Mutating a minibinder against a bacterial rhodanese domain

The starting design is a helical minibinder of 74 residues, which sits with its second and third helices, and the loop between them, against a bacterial rhodanese domain-containing protein. All structures and outcomes here are computed predictions, and none has been checked by experiment.

Target sequence: MNRSYKGDVTPAECWSALDSDEPAFLVDVRTTAEWNFVGFPLTPAGRAQPLFAEWQTYPSMSVDGSFAARVAEAITAAGGSPASPVYFLCRSGARSMSSAAALTDLGFENCFNILDGFEGPPDEEGHRGQIAGWKATGLPWRQK

Starting binder: QDYSGAELTAEQGERILRYLQENKPDFSREEKELFLAYFAADDDKPTFNEVLDLIRGEIGFDISRETLERLIEQ

A model of the two together, with the target as the first chain:
């Protein structure tokens, strides 16, 4: 069965949508270890902060059955609604497609997958962050 | 036999994880979490070089290329 969500966007398209007067939300669905060791995205100044919600959790790395409800609650608490645009980010685009579909199944109308995620595909040397994705696009992020 | 860009399977990842658990003193929960995140089920799998760099860098364990090759070939 095909998963469905509103559409795919590039990191740059996501940034433009976040940097608007309409409340839009960025949800990073990577693991806590990835946030700590690889880094995490920033949103435009004065806009909603990134939301962090693990799609798969240690130690089993299984999908969290409460994921969609937790994200919906966080968006609502931040002033959003089922009509709000929501952009999902993972490492390279796969977890974020699943995450966008899960929130769409809960009744959110404007869930998007961010193509290539935070780090994107590996280059010829097997290293990420150079070819495509949030980092390669040059968008703001921090490393701890 | 140039494995540098070769995508590793989940089974190969389990063998490497077991090796680290048996051979790295004080292999921490955080290091295990990071390693497992690279093999997240819905994402593409990490490459050989990516794993080698992860182990030597973020995990801080001095593994030889030859040893990592042996682990993925079994």
């Amino acid at each position: 069965m095909n998963r469905s969500y509103k559409g795919d966007v590039t990191p740059a398209e996501c940034w433009s949508a976040l940097d608007s007067d309409e409340p839009a939300f960025l949800v990073d669905v990577r693991t806590t270890a990835e946030w700590n060791f690889v880094g995490f995205p920033l949103t435009p100044a004065g806009r909603a902060q990134p939301l962090f919600a693990e799609w798969q959790t240690y130690p089993s790395m299984s999908v969290d059955g409460s994921f969609a409800a937790r994200v919906a609650e966080a968006i609502t608490a931040a002033g959003g609604s089922p009509a709000s645009p929501v952009y999902f980010l993972c490492r390279s685009g796969a977890r974020s497609m699943s995450s966008a579909a899960a929130l769409t199944d809960l009744g959110f109308e404007n869930c998007f997958n961010i193509l290539d995620g935070f780090e994107g595909p590996p280059d010829e040397e097997g290293h990420r962050g150079q070819i495509a994705g949030w980092k390669a696009t040059g968008l703001p992020w921090r490393q701890k | 036999q140039d494995y540098s860009g070769a995508e590793l399977t989940a089974e190969q990842g389990e063998r490497i994880l077991r090796y680290l658990q048996e051979n790295k003193p004080d292999f921490s929960r955080e290091e295990k979490e990071l390693f497992l995140a690279y093999f997240a089920a819905d994402d593409d799998k990490p490459t050989f070089n990516e794993v080698l760099d992860l182990i030597r860098g973020e995990i801080g364990f001095d593994i030889s290329r030859e040893t990592l090759e042996r682990l993925i070939e079994q």

The binder's second helix lies against target A33, F37 and Y58. The acidic loop that follows reaches target R91, R95 and R128, and the third helix meets target E125, H127, R128 and F37. Each design mutates the parent sequence, meaning the best binder so far, and is judged against it.

Would dropping A37R+D53E from the panel mean missing a better binder? Prediction: no, drop it; binding declines. In the parent, binder A37 rests on target T31 and E34, and binder D53 hydrogen bonds to target H127. Arginine may crowd the first site, or glutamate may overreach the second, but the model cannot place this design reliably.

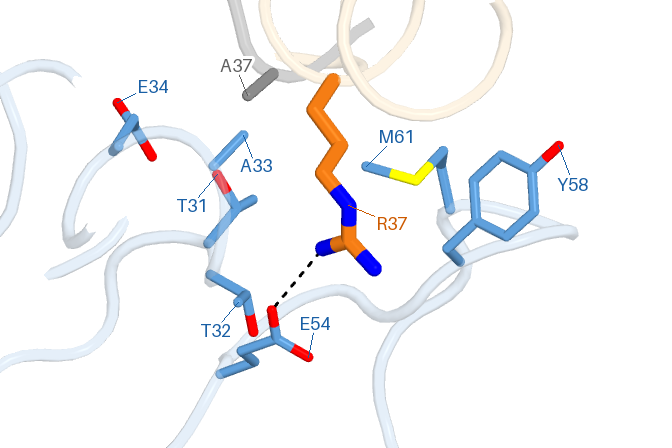
A37R near target T31, E34 and Y58, with the old side chain in gray, the new one in orange and target residues in blue. Only one of the repeated predictions is pictured each time, with dashes for its possible hydrogen bonds; only those that persist from model to model count as bonds in the text.

Is D42P+E58R a favourable change? Prediction: yes, it favours binding, and this becomes the parent sequence. In the loop, proline trades aspartate's contacts with target W55, A94 and R95 for packing on target Q56. In the third helix, the arginine still lies on target F37, but also reaches Q143 and hydrogen bonds to the backbone of N36. The binder shifts, bringing its L34 onto target T32 and N36 and its A37 onto target Y58. A stiffer loop and a longer reach could both help.

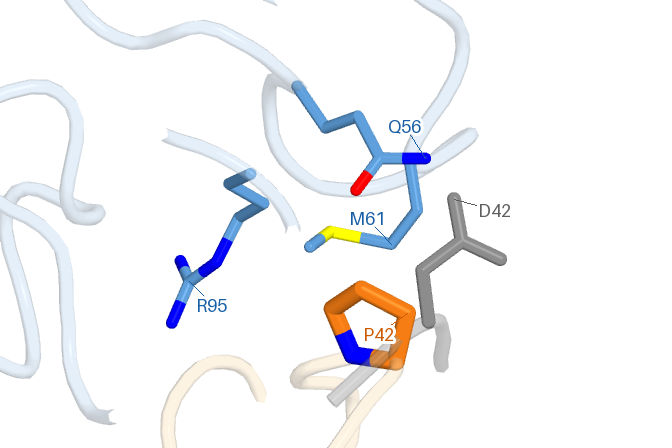
D42P near target Q56, M61 and R95, with the old binder laid onto the new pose.

Is E7R+E33Q+N49Y+L54I an upgrade over the parent sequence? Prediction: no, it is a large downgrade in binding. Binder R7 brings a positive charge close to target R128, and tyrosine at 49 loses asparagine's hydrogen bond to the target E125 backbone. Binder D44 also loses its bond to target S92. The contacts at binder 33 and 54 look unchanged, so repulsion and lost hydrogen bonds are the likelier causes.

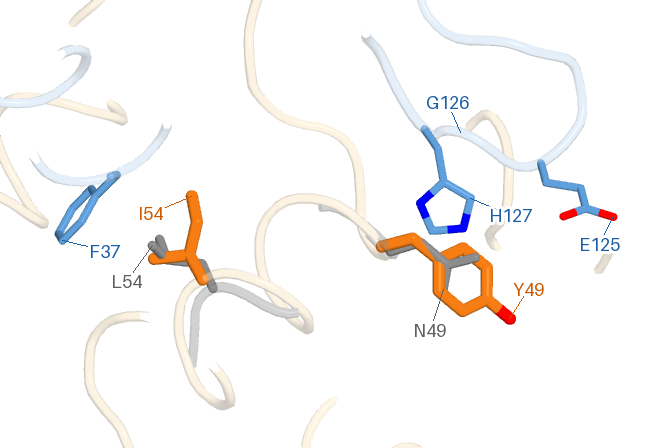
N49Y and L54I with target F37, E125, G126 and H127.

Is F35E+L36Y+D43A+D44E tolerated? Prediction: no, much of the affinity is lost. No dependable pose emerges. In the parent, binder F35 and D43 only graze the target, while L36 lies on target Y58 and D44 hydrogen bonds with target R91 and S92. Enlarging those two better-connected residues may spoil their fit.

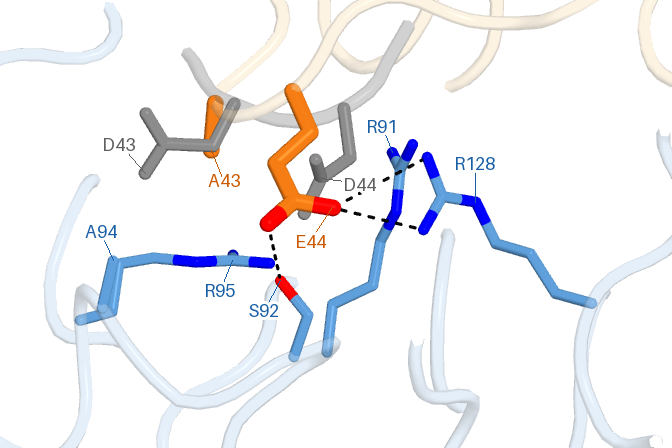
D44E and D43A near target R91, S92, A94 and R95.

Does S4A+P46S make the binder stickier? Prediction: no, far less sticky. Binder S4 had rested on target E125, and P46 had only brushed target R91. Such modest contacts do not explain why the pose becomes uncertain, though losing proline could loosen the loop.

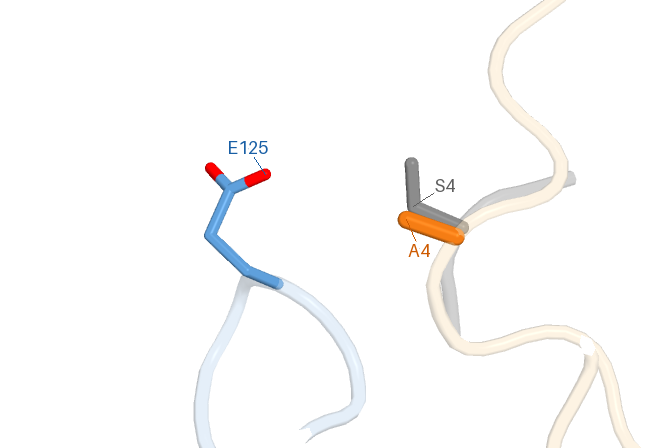
S4A beside target E125, with the variant laid onto the earlier design's pose.

If we swap in A41I, does the binder hold on any differently? Prediction: yes, it holds on better, and the mutation is carried forward. Alanine in this loop position hardly reaches target M61, whereas isoleucine packs against target E34. The larger hydrophobic side chain probably fills space that alanine leaves empty.

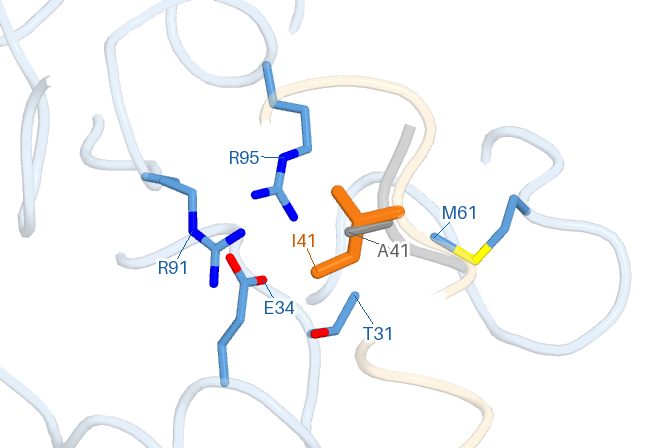
A41I among target T31, E34, M61, R91 and R95.

Would skipping G5N+Q21I+K24G+V51I mean missing a better binder? Prediction: yes, keep it; it binds better and is the new parent sequence. Binder N5 only skims target D123, E124 and G126, and the other three positions make no lasting contact. Elsewhere, binder Y38 gains packing on target A33 while binder R58 leaves target F37. The contacts offer no clear explanation, and the benefit may lie in the binder's own fold.

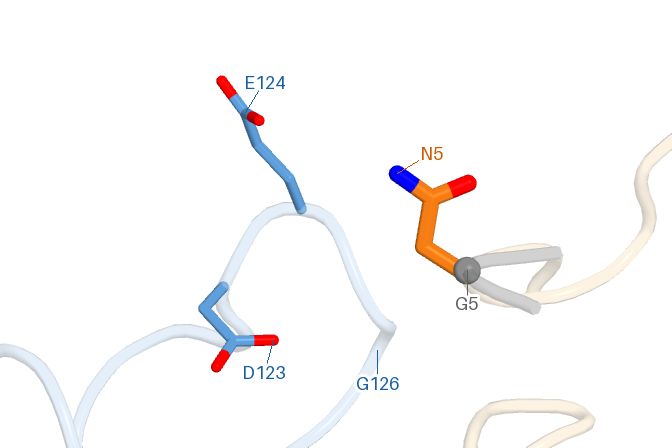
G5N beside target D123, E124 and G126.

Could E7Q+L54R be a favourable change? Prediction: no, it is strongly unfavourable for binding. Binder position 7 gives up a faint contact with target R128. At 54, in the third helix, arginine keeps leucine's contact with target F37 and forms a salt bridge with target E119, but it also approaches the positive target K135. Binder L34 comes off target F37 too. This aromatic patch seems to suit a hydrophobic neighbour better.

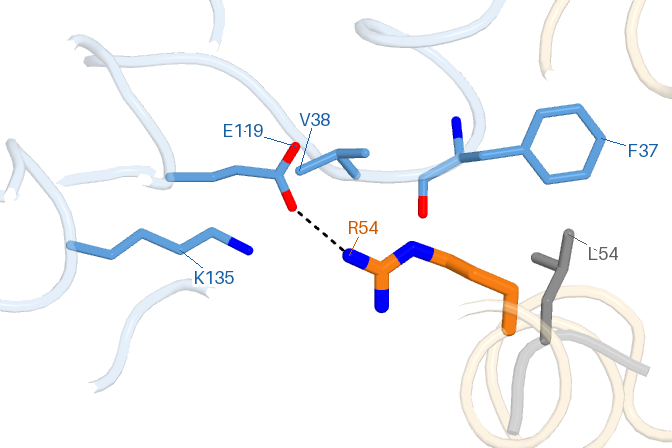
L54R with target F37, V38, E119 and K135.

Is I41D an upgrade? Prediction: no, binding takes a large step down. In the parent, the isoleucine nestles among target T31, E34 and M61. Aspartate gives up that packing and puts a negative charge beside target E34. A new salt bridge to target R95 evidently does not compensate, suggesting that this site rewards nonpolar bulk.

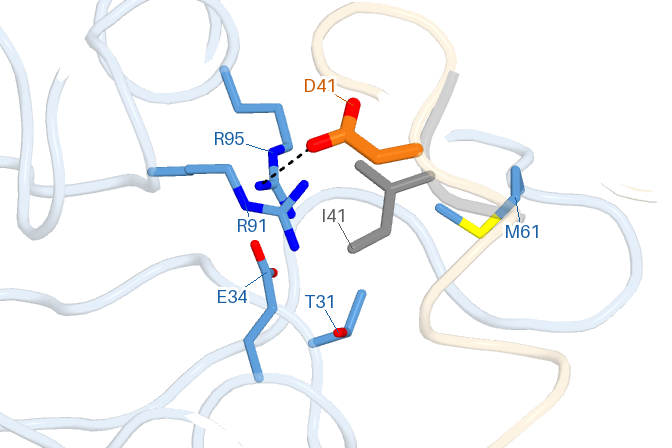
I41D among target T31, E34, M61, R91 and R95.

Is D43E tolerated? Prediction: yes, with affinity about unchanged, so the parent stays. The aspartate only grazes target A94, and glutamate is just as loosely placed by target Q56 and R95. Either acid seems to serve at this edge of the interface.

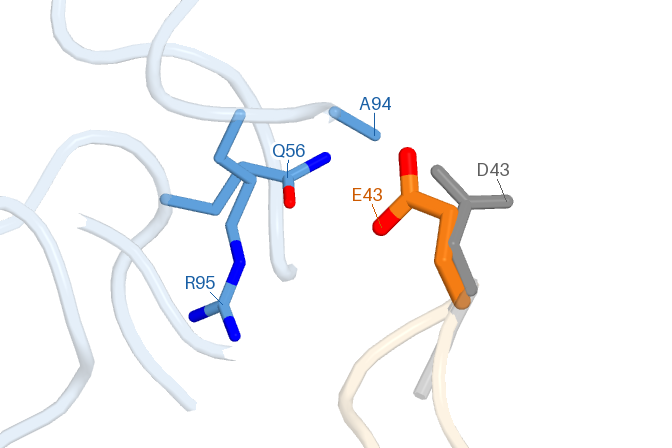
D43E near target Q56, A94 and R95.

Does Y38D+A40M+E50D+R58N make the binder stickier? Prediction: no, it is much less sticky. Binder Y38 had spanned target A33, E34, F37 and V38 and hydrogen bonded to target R91, a reach aspartate cannot match. The other mutations enlarge a residue lying on target Y58 and M61 and shorten those reaching target R128 and Q143. Without a trustworthy pose, the damage cannot be apportioned.

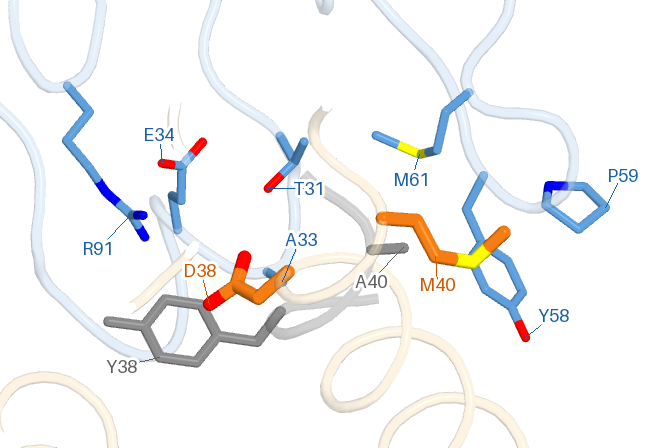
Y38D and A40M near target A33, E34, Y58, M61 and R91.

With P42E+E50D+R58Y+R65E swapped in, does the hold change? Prediction: yes, it weakens greatly. Glutamate at binder 42 loses proline's packing on target Q56 and M61. Tyrosine at binder 58 lies on target N36, F37 and Q143, but lacks arginine's hydrogen bonds to the N36 and K144 backbones. Binder D50 keeps the salt bridge to target R128 and adds one to R91, while position 65 stays clear of the target. The lost packing and hydrogen bonds probably outweigh that gain.

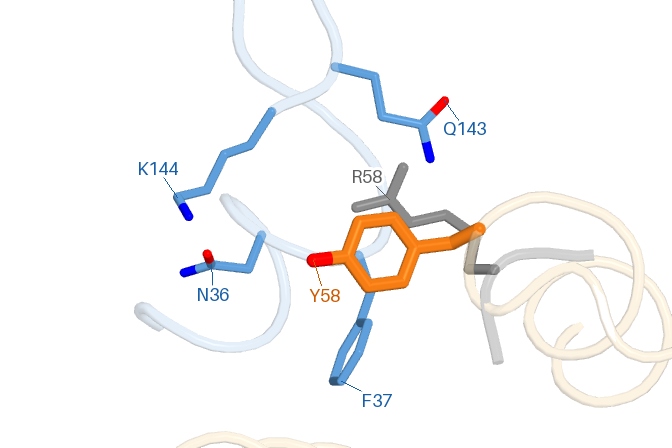
R58Y with target N36, F37, Q143 and K144.

Would leaving out N5G mean missing a better binder? Prediction: no, it binds about the same, and the parent keeps N5. Glycine brushes only target G126, where asparagine also skimmed D123 and E124. This reversal suggests that the earlier gain came from somewhere among Q21I, K24G and V51I.

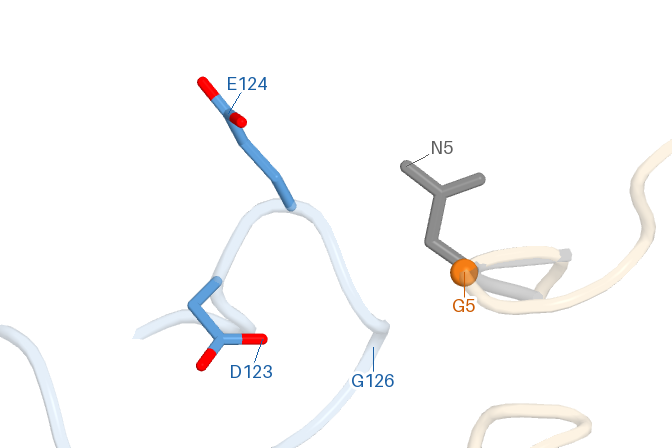
N5G beside target D123, E124 and G126.

Is E33D+F35V+T47D+R58Y favourable? Prediction: no, it is very unfavourable for binding. The model finds no convincing placement. Binder E33 and F35 had been marginal, but T47 had packed on target P122 and G126 and hydrogen bonded to the G126 backbone. A charge may fit poorly there, and replacing binder R58 again removes a hydrogen bond donor with long reach.

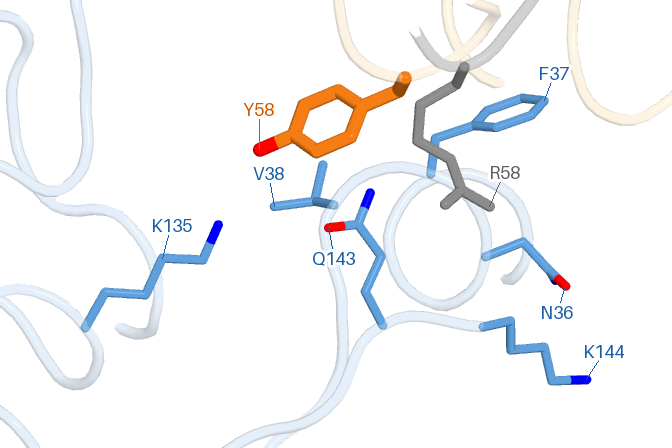
R58Y near target N36, F37, Q143 and K144.

Is L34I+F35I+P42M+E50F an upgrade on the parent? Prediction: no, it is a steep downgrade in binding. The pose is again uncertain. Binder L34 had fitted against target T32, A33, N36 and F37, and P42 against target Q56 and M61. Phenylalanine at binder 50 also cannot form glutamate's salt bridge to target R128. Any of these changes might contribute.

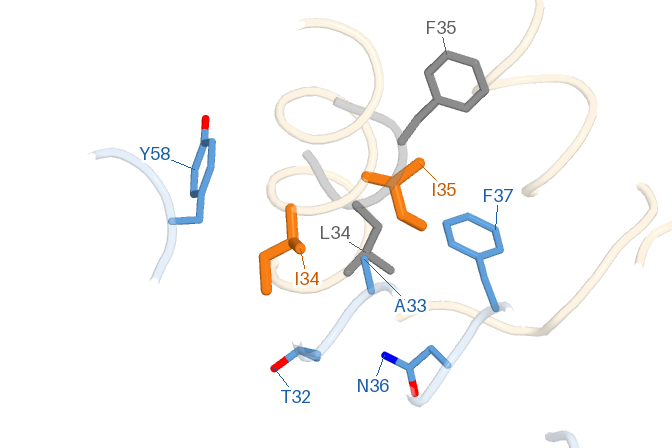
L34I and F35I near target T32, A33, N36, F37 and Y58.

Is E33S tolerated? Prediction: yes, affinity is essentially unchanged, and the parent is retained. Both side chains make only glancing contact with target Y58 from the second helix. A salt bridge appears between binder D44 and target R128, but it also appears in several weaker designs, so it is a poor guide.

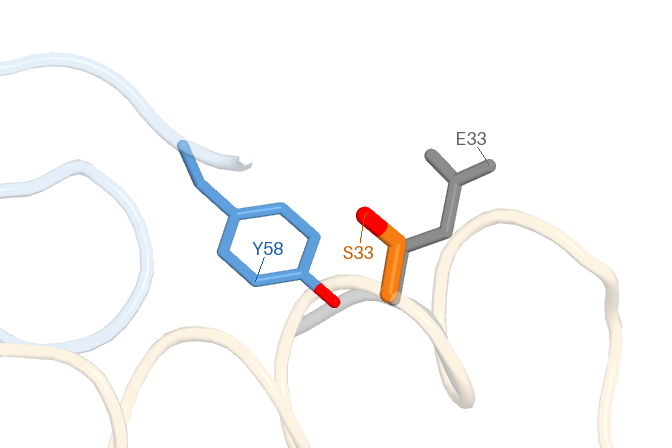
E33S beside target Y58.

Does N5I+I21E+K45P+R58E make the binder stickier? Prediction: no, less sticky. Binder I5 gains packing on target E125, P45 preserves the backbone hydrogen bond to target R128, and position 21 remains out of contact. Glutamate at binder 58 lies on target F37 and bonds to Q143, but loses the bonds to the target N36 and K144 backbones. That loss is a plausible cause, as is binder I41 slipping off target M61.

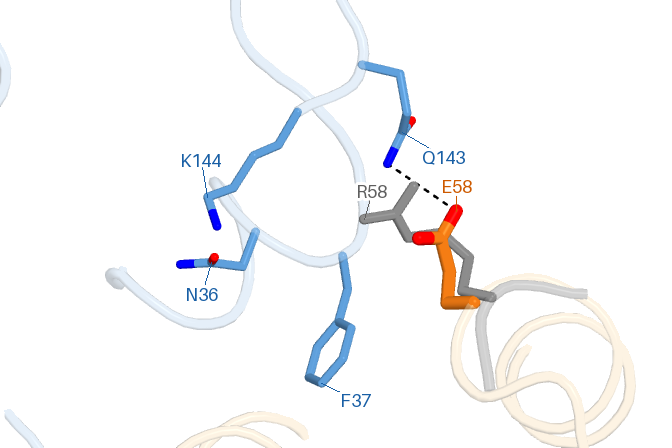
R58E with target N36, F37, Q143 and K144.

The best design overall carries G5N+Q21I+K24G+A41I+D42P+V51I+E58R. It is predicted to bind far better than the start, with a confidently modelled interface.

Final binder: QDYSNAELTAEQGERILRYLIENGPDFSREEKELFLAYFAIPDDKPTFNEILDLIRGRIGFDISRETLERLIEQ

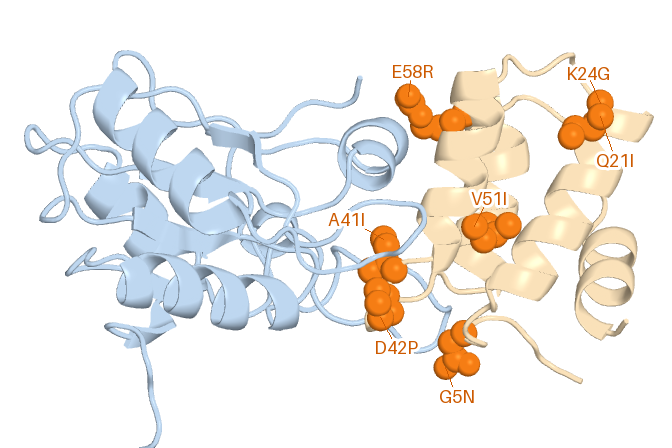
The final complex, with the target in pale blue, the binder in pale orange and side chains that differ from the start as orange spheres.

The predictions favour a binder that covers the target's T31 to V38 stretch and its Y58 and M61 with well-fitted, largely hydrophobic side chains. Isoleucine at binder 41 has the clearest support, beating both alanine and aspartate. Binder L34, L36, Y38, P42 and L54 supply more packing, with small alanines at 37 and 40, though the evidence for these comes from contacts and combined mutations.

Around that patch, the predictions favour polar partners: binder D44 for target R91 and S92, E50 for R128, T47, N49 and D53 for the E125 to H127 loop, and R58 for the N36 and K144 backbones. Binder positions 5, 33 and 43 accept the single mutations tried. The things to avoid appear to be an acid beside target E34, a positive charge beside target R128 or K135, and trading snug packing for an extra salt bridge.